Designing a minibinder against an EthD family reductase

A phenylalanine sits beside a glutamine on a helix of the target, an EthD family reductase from Pseudomonadota, presenting an oily ring and a hydrogen-bonding amide side by side. Around them lie more helical surface, nonpolar strand residues and several glutamates.

Target sequence: MIKVSVFYRNEPGARFDFDYYTTKHLPLVRDKLGTALTGIAADKGIAGGAPGSAPTYVAIAHLYFESVESFQAAFNPVAEAILGDIPNYTDLQPDLQISEVAVNASRSEKGEMRIHGH

Starting binder sequence: NNFKKRLYIKEEGNSIIQEIGKEKNYEAQYEAAKNLFDELEDFLKELKEEGSEESEILDVQFYILQIKVMIAAAFAKKQIKKEENQ

The two are predicted to dock like this:
Amino acid sequence: MIKVSVFYRNEPGARFDFDYYTTKHLPLVRDKLGTALTGIAADKGIAGGAPGSAPTYVAIAHLYFESVESFQAAFNPVAEAILGDIPNYTDLQPDLQISEVAVNASRSEKGEMRIHGH
Amino acid sequence: NNFKKRLYIKEEGNSIIQEIGKEKNYEAQYEAAKNLFDELEDFLKELKEEGSEESEILDVQFYILQIKVMIAAAFAKKQIKKEENQ
């Protein structure tokens, strides 16, 4: 399982419309990628690690796929539609990282730790 | 010249990116995508120095963003395969 992470750096004066991002852009991404997208998460930056600091990133998204091949096969045909929507919510340039997922776990309603994927 | 480059990018840019995306050899895909990225970065610099229209600059920036995603994916496949062989 791999993850494609998308980062929007906190830059003075830059616009980021988080409401459009979560209610319009991410639903578009899900619809265009279809069943190849095995999971999605998005985060709004709250604070940085230094005392009193602003967040390093205003927004971070994580898109999960079974493989890099699955990601490319799903994304390449729809790249224009997805990337072309970016100006509708930000003037920031996204930065991206592709990672192998080493650990992905959450606590269930019964308090059990669930390991996702693999 | 910049006129030929503008016409080429305007008419062929997406087609070129899609052809690179069809390459099954990830090392070859990486090299082709990297070469196109370098050409587009140079072209963007020339357009900005000339004071070209914003729409032309944005079109090139859009293609650069697409090719950067392809470079990252091709490189990731290469790195994963390298780690499997260690």
């Amino acid at each position: 399982m791999i993850k494609v992470s998308v980062f929007y750096r906190n830059e003075p004066g830059a616009r980021f419309d988080f409401d459009y991002y979560t209610t319009k852009h991410l639903p578009l991404v899900r619809d265009k990628l279809g069943t190849a997208l095995t999971g999605i998460a998005a985060d709004k930056g709250i604070a940085g690690g230094a005392p009193g600091s602003a967040p390093t990133y205003v927004a971070i998204a994580h898109l999960y796929f079974e493989s890099v091949e699955s990601f490319q096969a799903a994304f390449n045909p729809v790249a224009e539609a997805i990337l072309g929507d970016i100006p509708n919510y930000t003037d920031l340039q996204p930065d991206l990282q592709i990672s192998e997922v080493a650990v992905n776990a959450s606590r269930s309603e019964k308090g059990e730790m669930r390991i996702h994927g693999h | 010249n910049n006129f030929k480059k503008r016409l080429y990018i305007k008419e062929e840019g997406n087609s070129i990116i899609q052809e690179i995306g069809k390459e099954k050899n990830y090392e070859a895909q990486y090299e082709a995508a990297k070469n196109l990225f370098d050409e587009l970065e140079d072209f963007l610099k020339e357009l900005k120095e000339e004071g070209s229209e914003e729409s032309e600059i944005l079109d090139v920036q859009f293609y650069i963003l697409q090719i950067k995603v392809m470079i990252a994916a091709a490189f990731a496949k290469k790195q994963i395969k390298k780690e499997e062989n260690q």

The binder meets this site mainly through its third helix. All structures and changes in binding here come from computation, not measurement. Each variant is built on the running best and compared with it.

What happens when the binder's third helix takes Gln66Arg and Ala72Pro? The variant is predicted to bind much more weakly. Originally Gln66 rests against the target's Leu83 and Ala72 grazes its Ile98; afterwards no reliable binding arrangement emerges. Proline lacks the backbone NH that a helix needs, making it the likelier culprit, although the replacements are not tested separately.

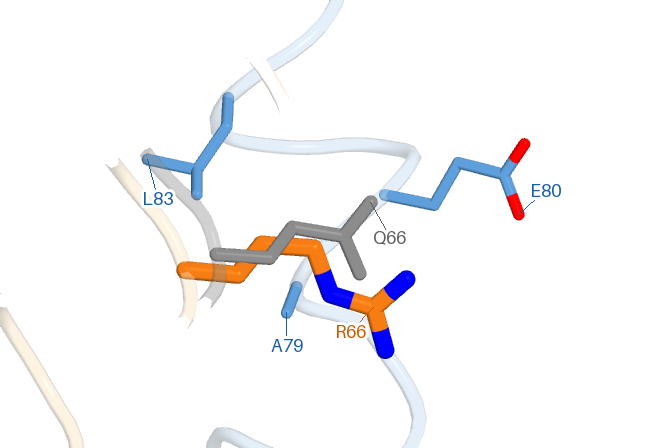
Gln66Arg near the target's Ala79, Glu80 and Leu83, with the old side chain gray, the new one orange and target residues blue. Each close-up shows one of several predicted models, with close polar atoms joined by dashes; a bond that most other predictions lack is treated as absent in the text.

How does Ala73Ser, in the same helix, fare? Predicted affinity decreases. The alanine's methyl group lies against the target's Phe71 and Gln72, whereas the serine version cannot be placed with confidence. A hydroxyl group may be costly to bury beside an aromatic ring.

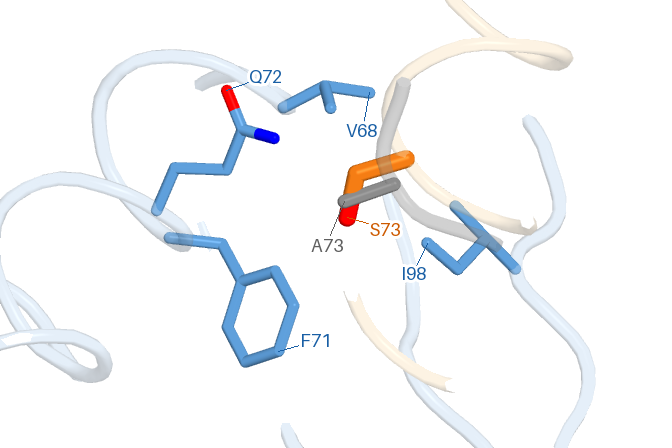
Ala73Ser with the target's Val68, Phe71, Gln72 and Ile98.

What about Ala76Val, one turn further along? It is predicted to destabilize the complex severely. The binder's Ala76 touches Ile98 on a target strand, and with valine the docking becomes uncertain. Valine is also nonpolar, so its branched shape is the more plausible problem.

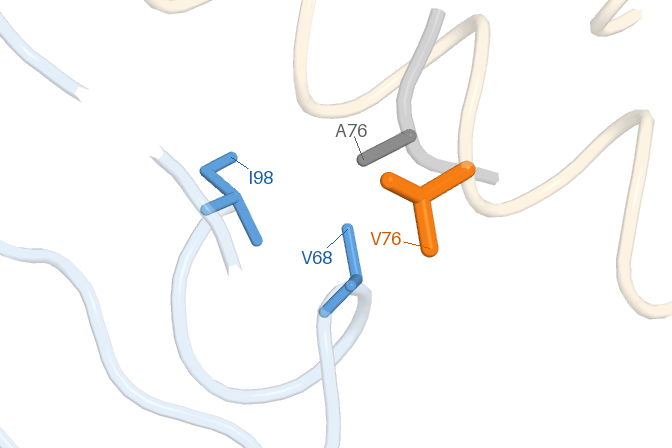
Ala76Val beside the target's Val68 and Ile98.

And Ala76Gly, together with Tyr26Arg in the second helix? This variant underperforms badly in silico. The binder's Tyr26 has no lasting target contact to lose, but glycine removes the methyl that meets the target's Ile98, and no dependable complex results. Glycine may loosen the helix, or losing tyrosine may disturb the binder's fold.

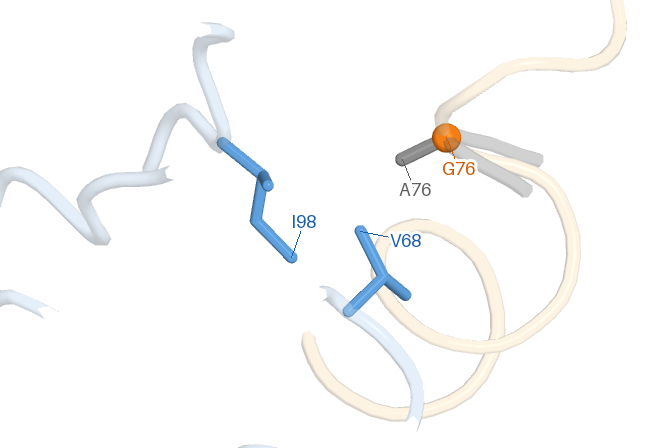
Ala76Gly beside the target's Val68 and Ile98.

What follows from Gln29His in the second helix and Val69Ile in the third? Predicted affinity is essentially unchanged. Histidine gives up Gln29's hydrogen bond to the target's Gln72. Isoleucine keeps valine's contacts with the target's Phe71, Phe75 and Leu96 and adds Leu83, which the binder's Gln66 stops touching. Gains and losses may cancel, and the starting design remains the running best.

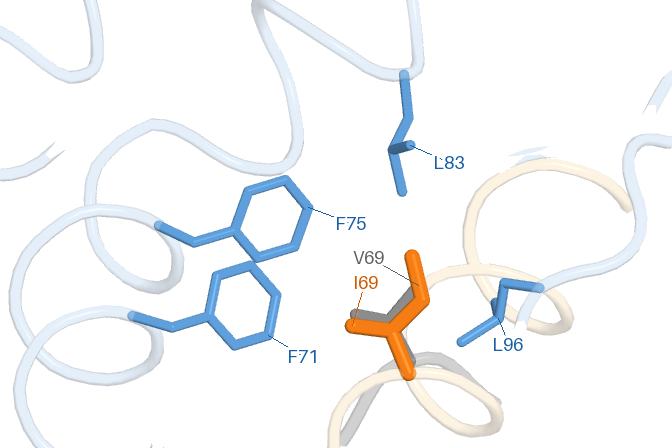
Val69Ile among the target's Phe71, Phe75, Leu83 and Leu96.

What does Phe62His do, early in the third helix? The variant is predicted to bind more tightly and becomes the running best. Phenylalanine covers the target's Glu80, Leu83 and Gly84; histidine keeps the first two. Elsewhere, the binder's Asn14 reaches Glu80, while its Ile80 draws away from the target's Glu100. A large oily ring may be a poor match beside the charged Glu80, though the contacts give no clear explanation.

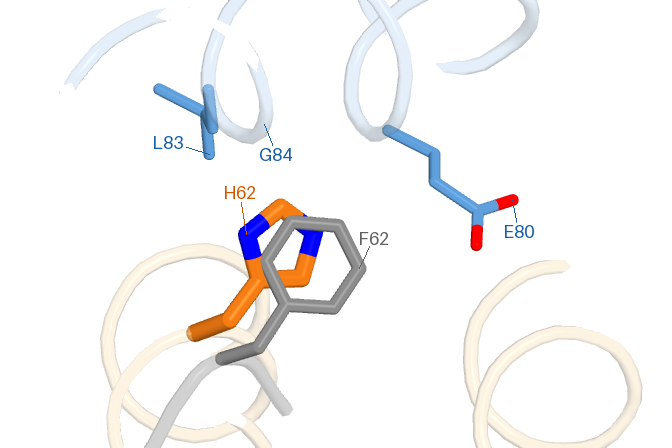
Phe62His with the target's Glu80, Leu83 and Gly84.

How does the complex respond to Val69Thr? It is predicted to bind about as tightly as before, and the replacement is not kept. Threonine, shaped like valine but more polar, holds the target's Phe71 and Phe75 and loses Leu96, while the binder's His62 picks up Gly84. Contact with the two rings may be what counts here.

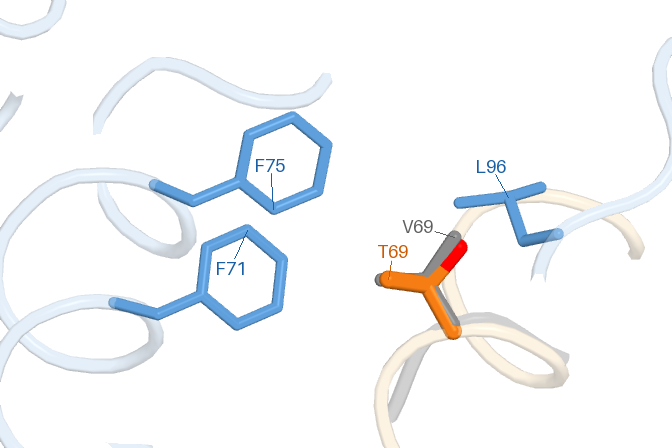
Val69Thr facing the target's Phe71, Phe75 and Leu96.

What is the effect of Ala73Gly? The two designs perform alike in silico, so alanine stays. In the running best it leans on the target's Gln72; glycine only brushes Val68, Gln72 and Ile98, and the binder's Gln66 loses touch with the target's Ala79. Set beside serine, this suggests that removing the methyl is easier than adding a hydroxyl.

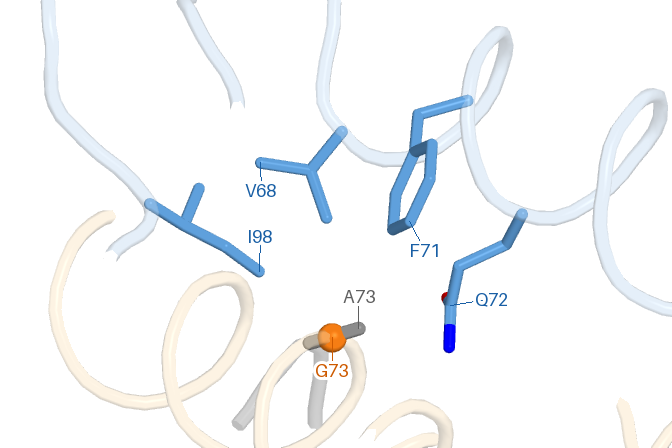
Ala73Gly with the target's Val68, Phe71, Gln72 and Ile98.

What comes of His62Val with Glu83Arg, at opposite ends of the third helix? Predicted affinity increases, and both are carried forward. Where histidine meets the target's Glu80 and Leu83, valine meets Leu83 and Gly84; the binder's Val69 also loses Leu96. The binder's Glu83 sits near the like-charged target Glu100, and arginine forms a salt bridge with it instead. Turning repulsion into attraction is a persuasive explanation, but valine's share is unknown.

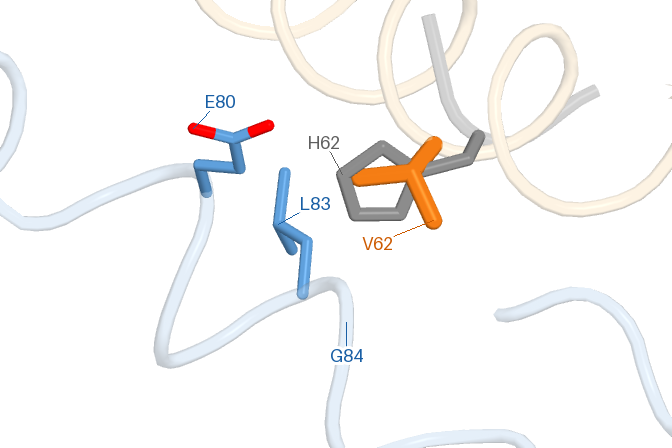
His62Val with the target's Glu80, Leu83 and Gly84.

How do Leu65Gly and Ala76Leu work together in that helix? They are predicted to destabilize the complex greatly. Beforehand, Leu65 skims the target's Leu83 and Ile86, and Ala76 sits against its Ile98; afterwards the binder has no trustworthy placement. Glycine could weaken the helix and leucine could crowd the strand. Every departure from Ala76 so far fares poorly, although only valine is tested alone.

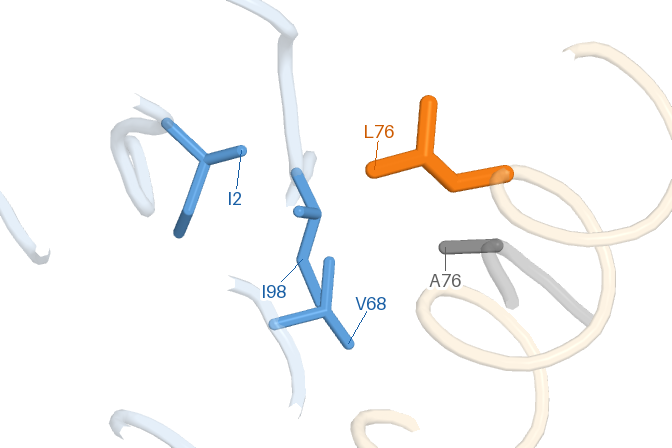
Ala76Leu near the target's Ile2, Val68 and Ile98.

Does Lys77Val make a difference? Predicted affinity holds steady, and lysine stays. Valine retains lysine's contacts with the target's Val68 and Glu69 but cannot hydrogen-bond to Gln72. Small gains elsewhere may compensate: the binder's Asn14 hydrogen-bonds to the target's Glu80, and its Ala73 and Ala76 reach Phe71 and Val68, respectively.

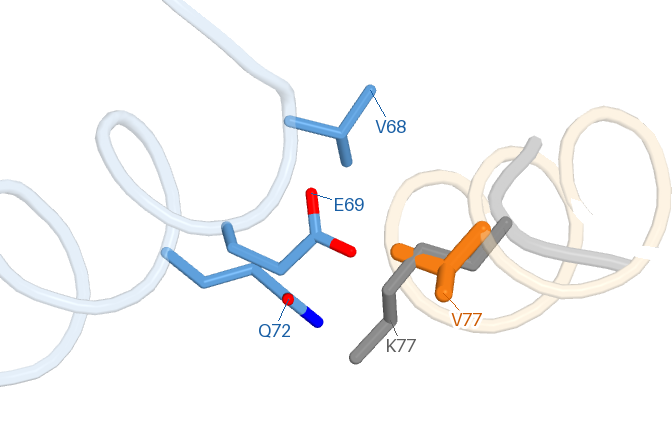
Lys77Val with the target's Val68, Glu69 and Gln72.

What about Gln29Val with Ile80Val, late in the third helix? This variant is predicted to bind far more weakly. Binder position 29 loses its faint contact with the target's Gln72, and position 80 grazes Val68 and Glu100 either way. The binder's Val69, Ala73 and Ala76 gain nonpolar contacts, but its Asn14 leaves Glu80, its Gln18 loses a hydrogen bond to the backbone of the target's Asn76, and its Lys77 loses one to Gln72. The binder may shift, but the local changes hardly explain so large a drop.

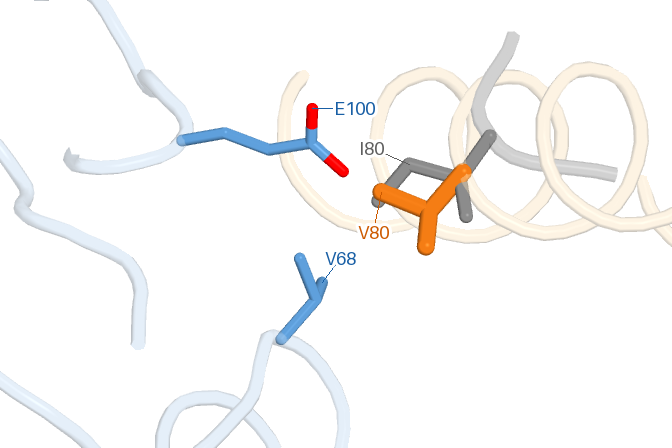
Ile80Val near the target's Val68 and Glu100.

What happens with Gln66Ile and Lys77Arg? The pair is predicted to stabilize the complex and joins the running best. Isoleucine keeps glutamine's contacts with the target's Ala79 and Leu83 and adds Glu80. Arginine preserves lysine's contacts with Val68, Glu69 and Gln72 and adds a salt bridge to Glu69. The binder's Val69 and Ala73 regain Leu96 and Phe71, while its Val62 releases Leu83. Both new side chains suit their neighbors, and neither can be credited alone.

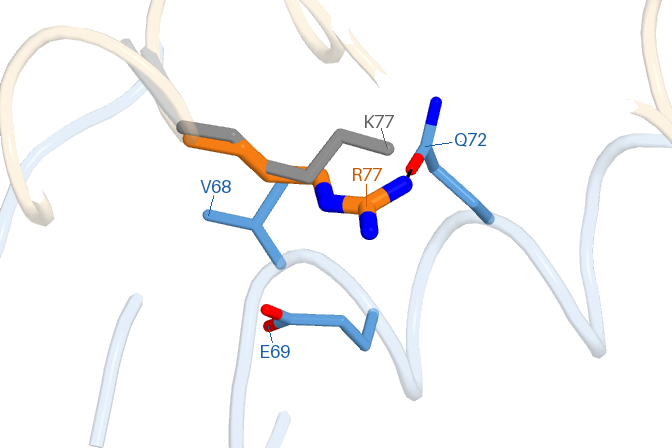
Lys77Arg with the target's Val68, Glu69 and Gln72.

How do Ala73Thr and Ile80Tyr fare? Predicted affinity decreases sharply. Threonine keeps alanine's contacts with the target's Phe71 and Gln72, adds Val68 and Ile98, and hydrogen-bonds to Gln72. Tyrosine loses isoleucine's light touch on Val68 and Glu100, and the binder's Val69 slips off Leu96. Threonine's extra contacts may reflect crowding or another buried hydroxyl, though tyrosine could also be responsible.

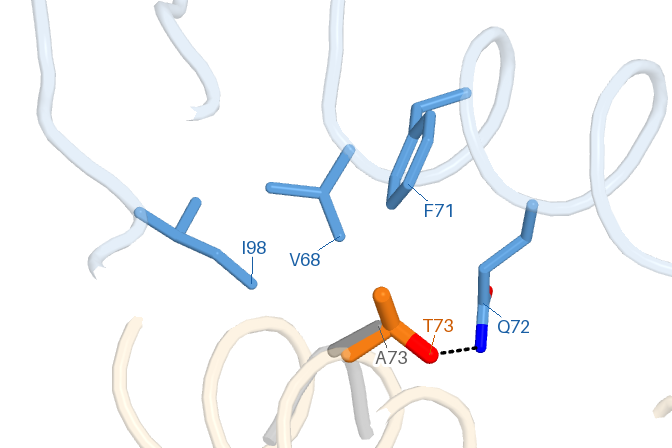
Ala73Thr with the target's Val68, Phe71, Gln72 and Ile98.

What results from Asn14Arg in the first helix and Met70Phe in the third? The variant outperforms the running best in silico and takes its place. Arginine adds a salt bridge to asparagine's contact with the target's Glu80. Methionine only brushes the target's Gln72 and Asn76, whereas phenylalanine lies against Asn76 and Ala79. The binder's Gly21 backbone hydrogen-bonds to Asn76, as its Gln18 lets go of that residue's backbone. Charge pairing and fuller surface coverage may both contribute.

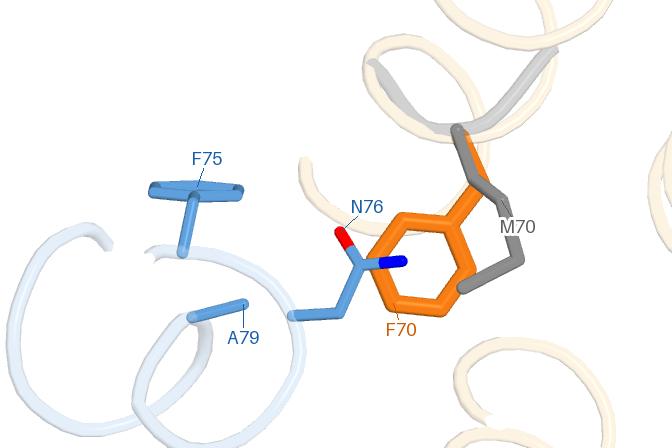
Met70Phe with the target's Phe75, Asn76 and Ala79.

And what of Arg14Val with Ala74Glu in the third helix? Binding is predicted to be much weaker. Valine forfeits the salt bridge and scarcely reaches the target's Glu80. Glutamate turns alanine's slight contact with the target's Gln72 into a hydrogen bond. The binder's Tyr63 now touches and hydrogen-bonds to Glu80, and its Val62 takes over from Leu65 at Leu83, but Gly21 and Gln29 lose their hydrogen bonds to Asn76 and Gln72. Removing a positive charge while adding a negative one probably suits this acidic site poorly.

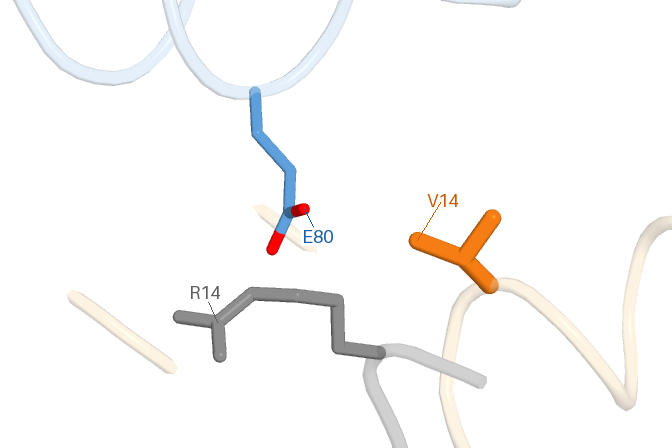
Arg14Val beside the target's Glu80.

The best design overall carries Asn14Arg, Phe62Val, Gln66Ile, Met70Phe, Lys77Arg and Glu83Arg. It is predicted to bind much more tightly than the starting design, with a confidently modelled interface.

Final binder sequence: NNFKKRLYIKEEGRSIIQEIGKEKNYEAQYEAAKNLFDELEDFLKELKEEGSEESEILDVQVYILIIKVFIAAAFARKQIKKRENQ

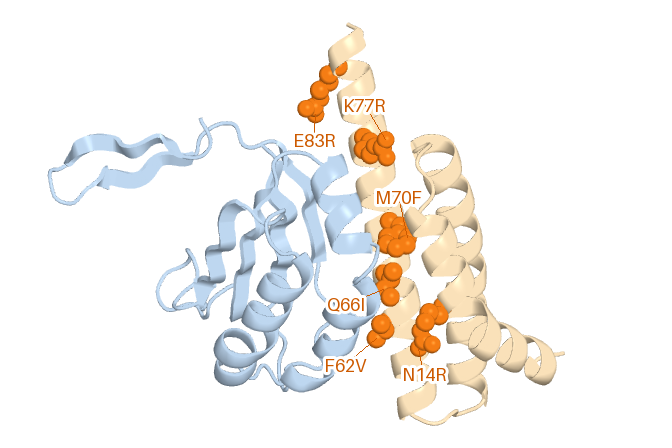
The final complex, with the target pale blue, the binder pale orange and side chains that differ from the start as orange spheres.

For this target, the predictions favor a helix with a nonpolar face flanked by positive charges. The binder's Val62, Leu65, Ile66 and Phe70 cover the target's helical stretch from Asn76 to Gly84. Its Val69 meets Phe71, Phe75 and Leu96, and a similar branched side chain appears acceptable there. Arginines at binder positions 14, 77 and 83 pair with the target's Glu80, Glu69 and Glu100, though each arrives with a second replacement. The binder's Gly21 and Gln29 add hydrogen bonds to the target's Asn76 and Gln72.

At the center, the predictions favor small side chains: alanine or glycine at binder position 73, against the target's Phe71 and Gln72, and alanine at position 76, against Val68 and Ile98. They argue against a hydroxyl at 73 and extra bulk at 76 and, less directly, against proline within the binding helix or negative charge near the target's glutamates.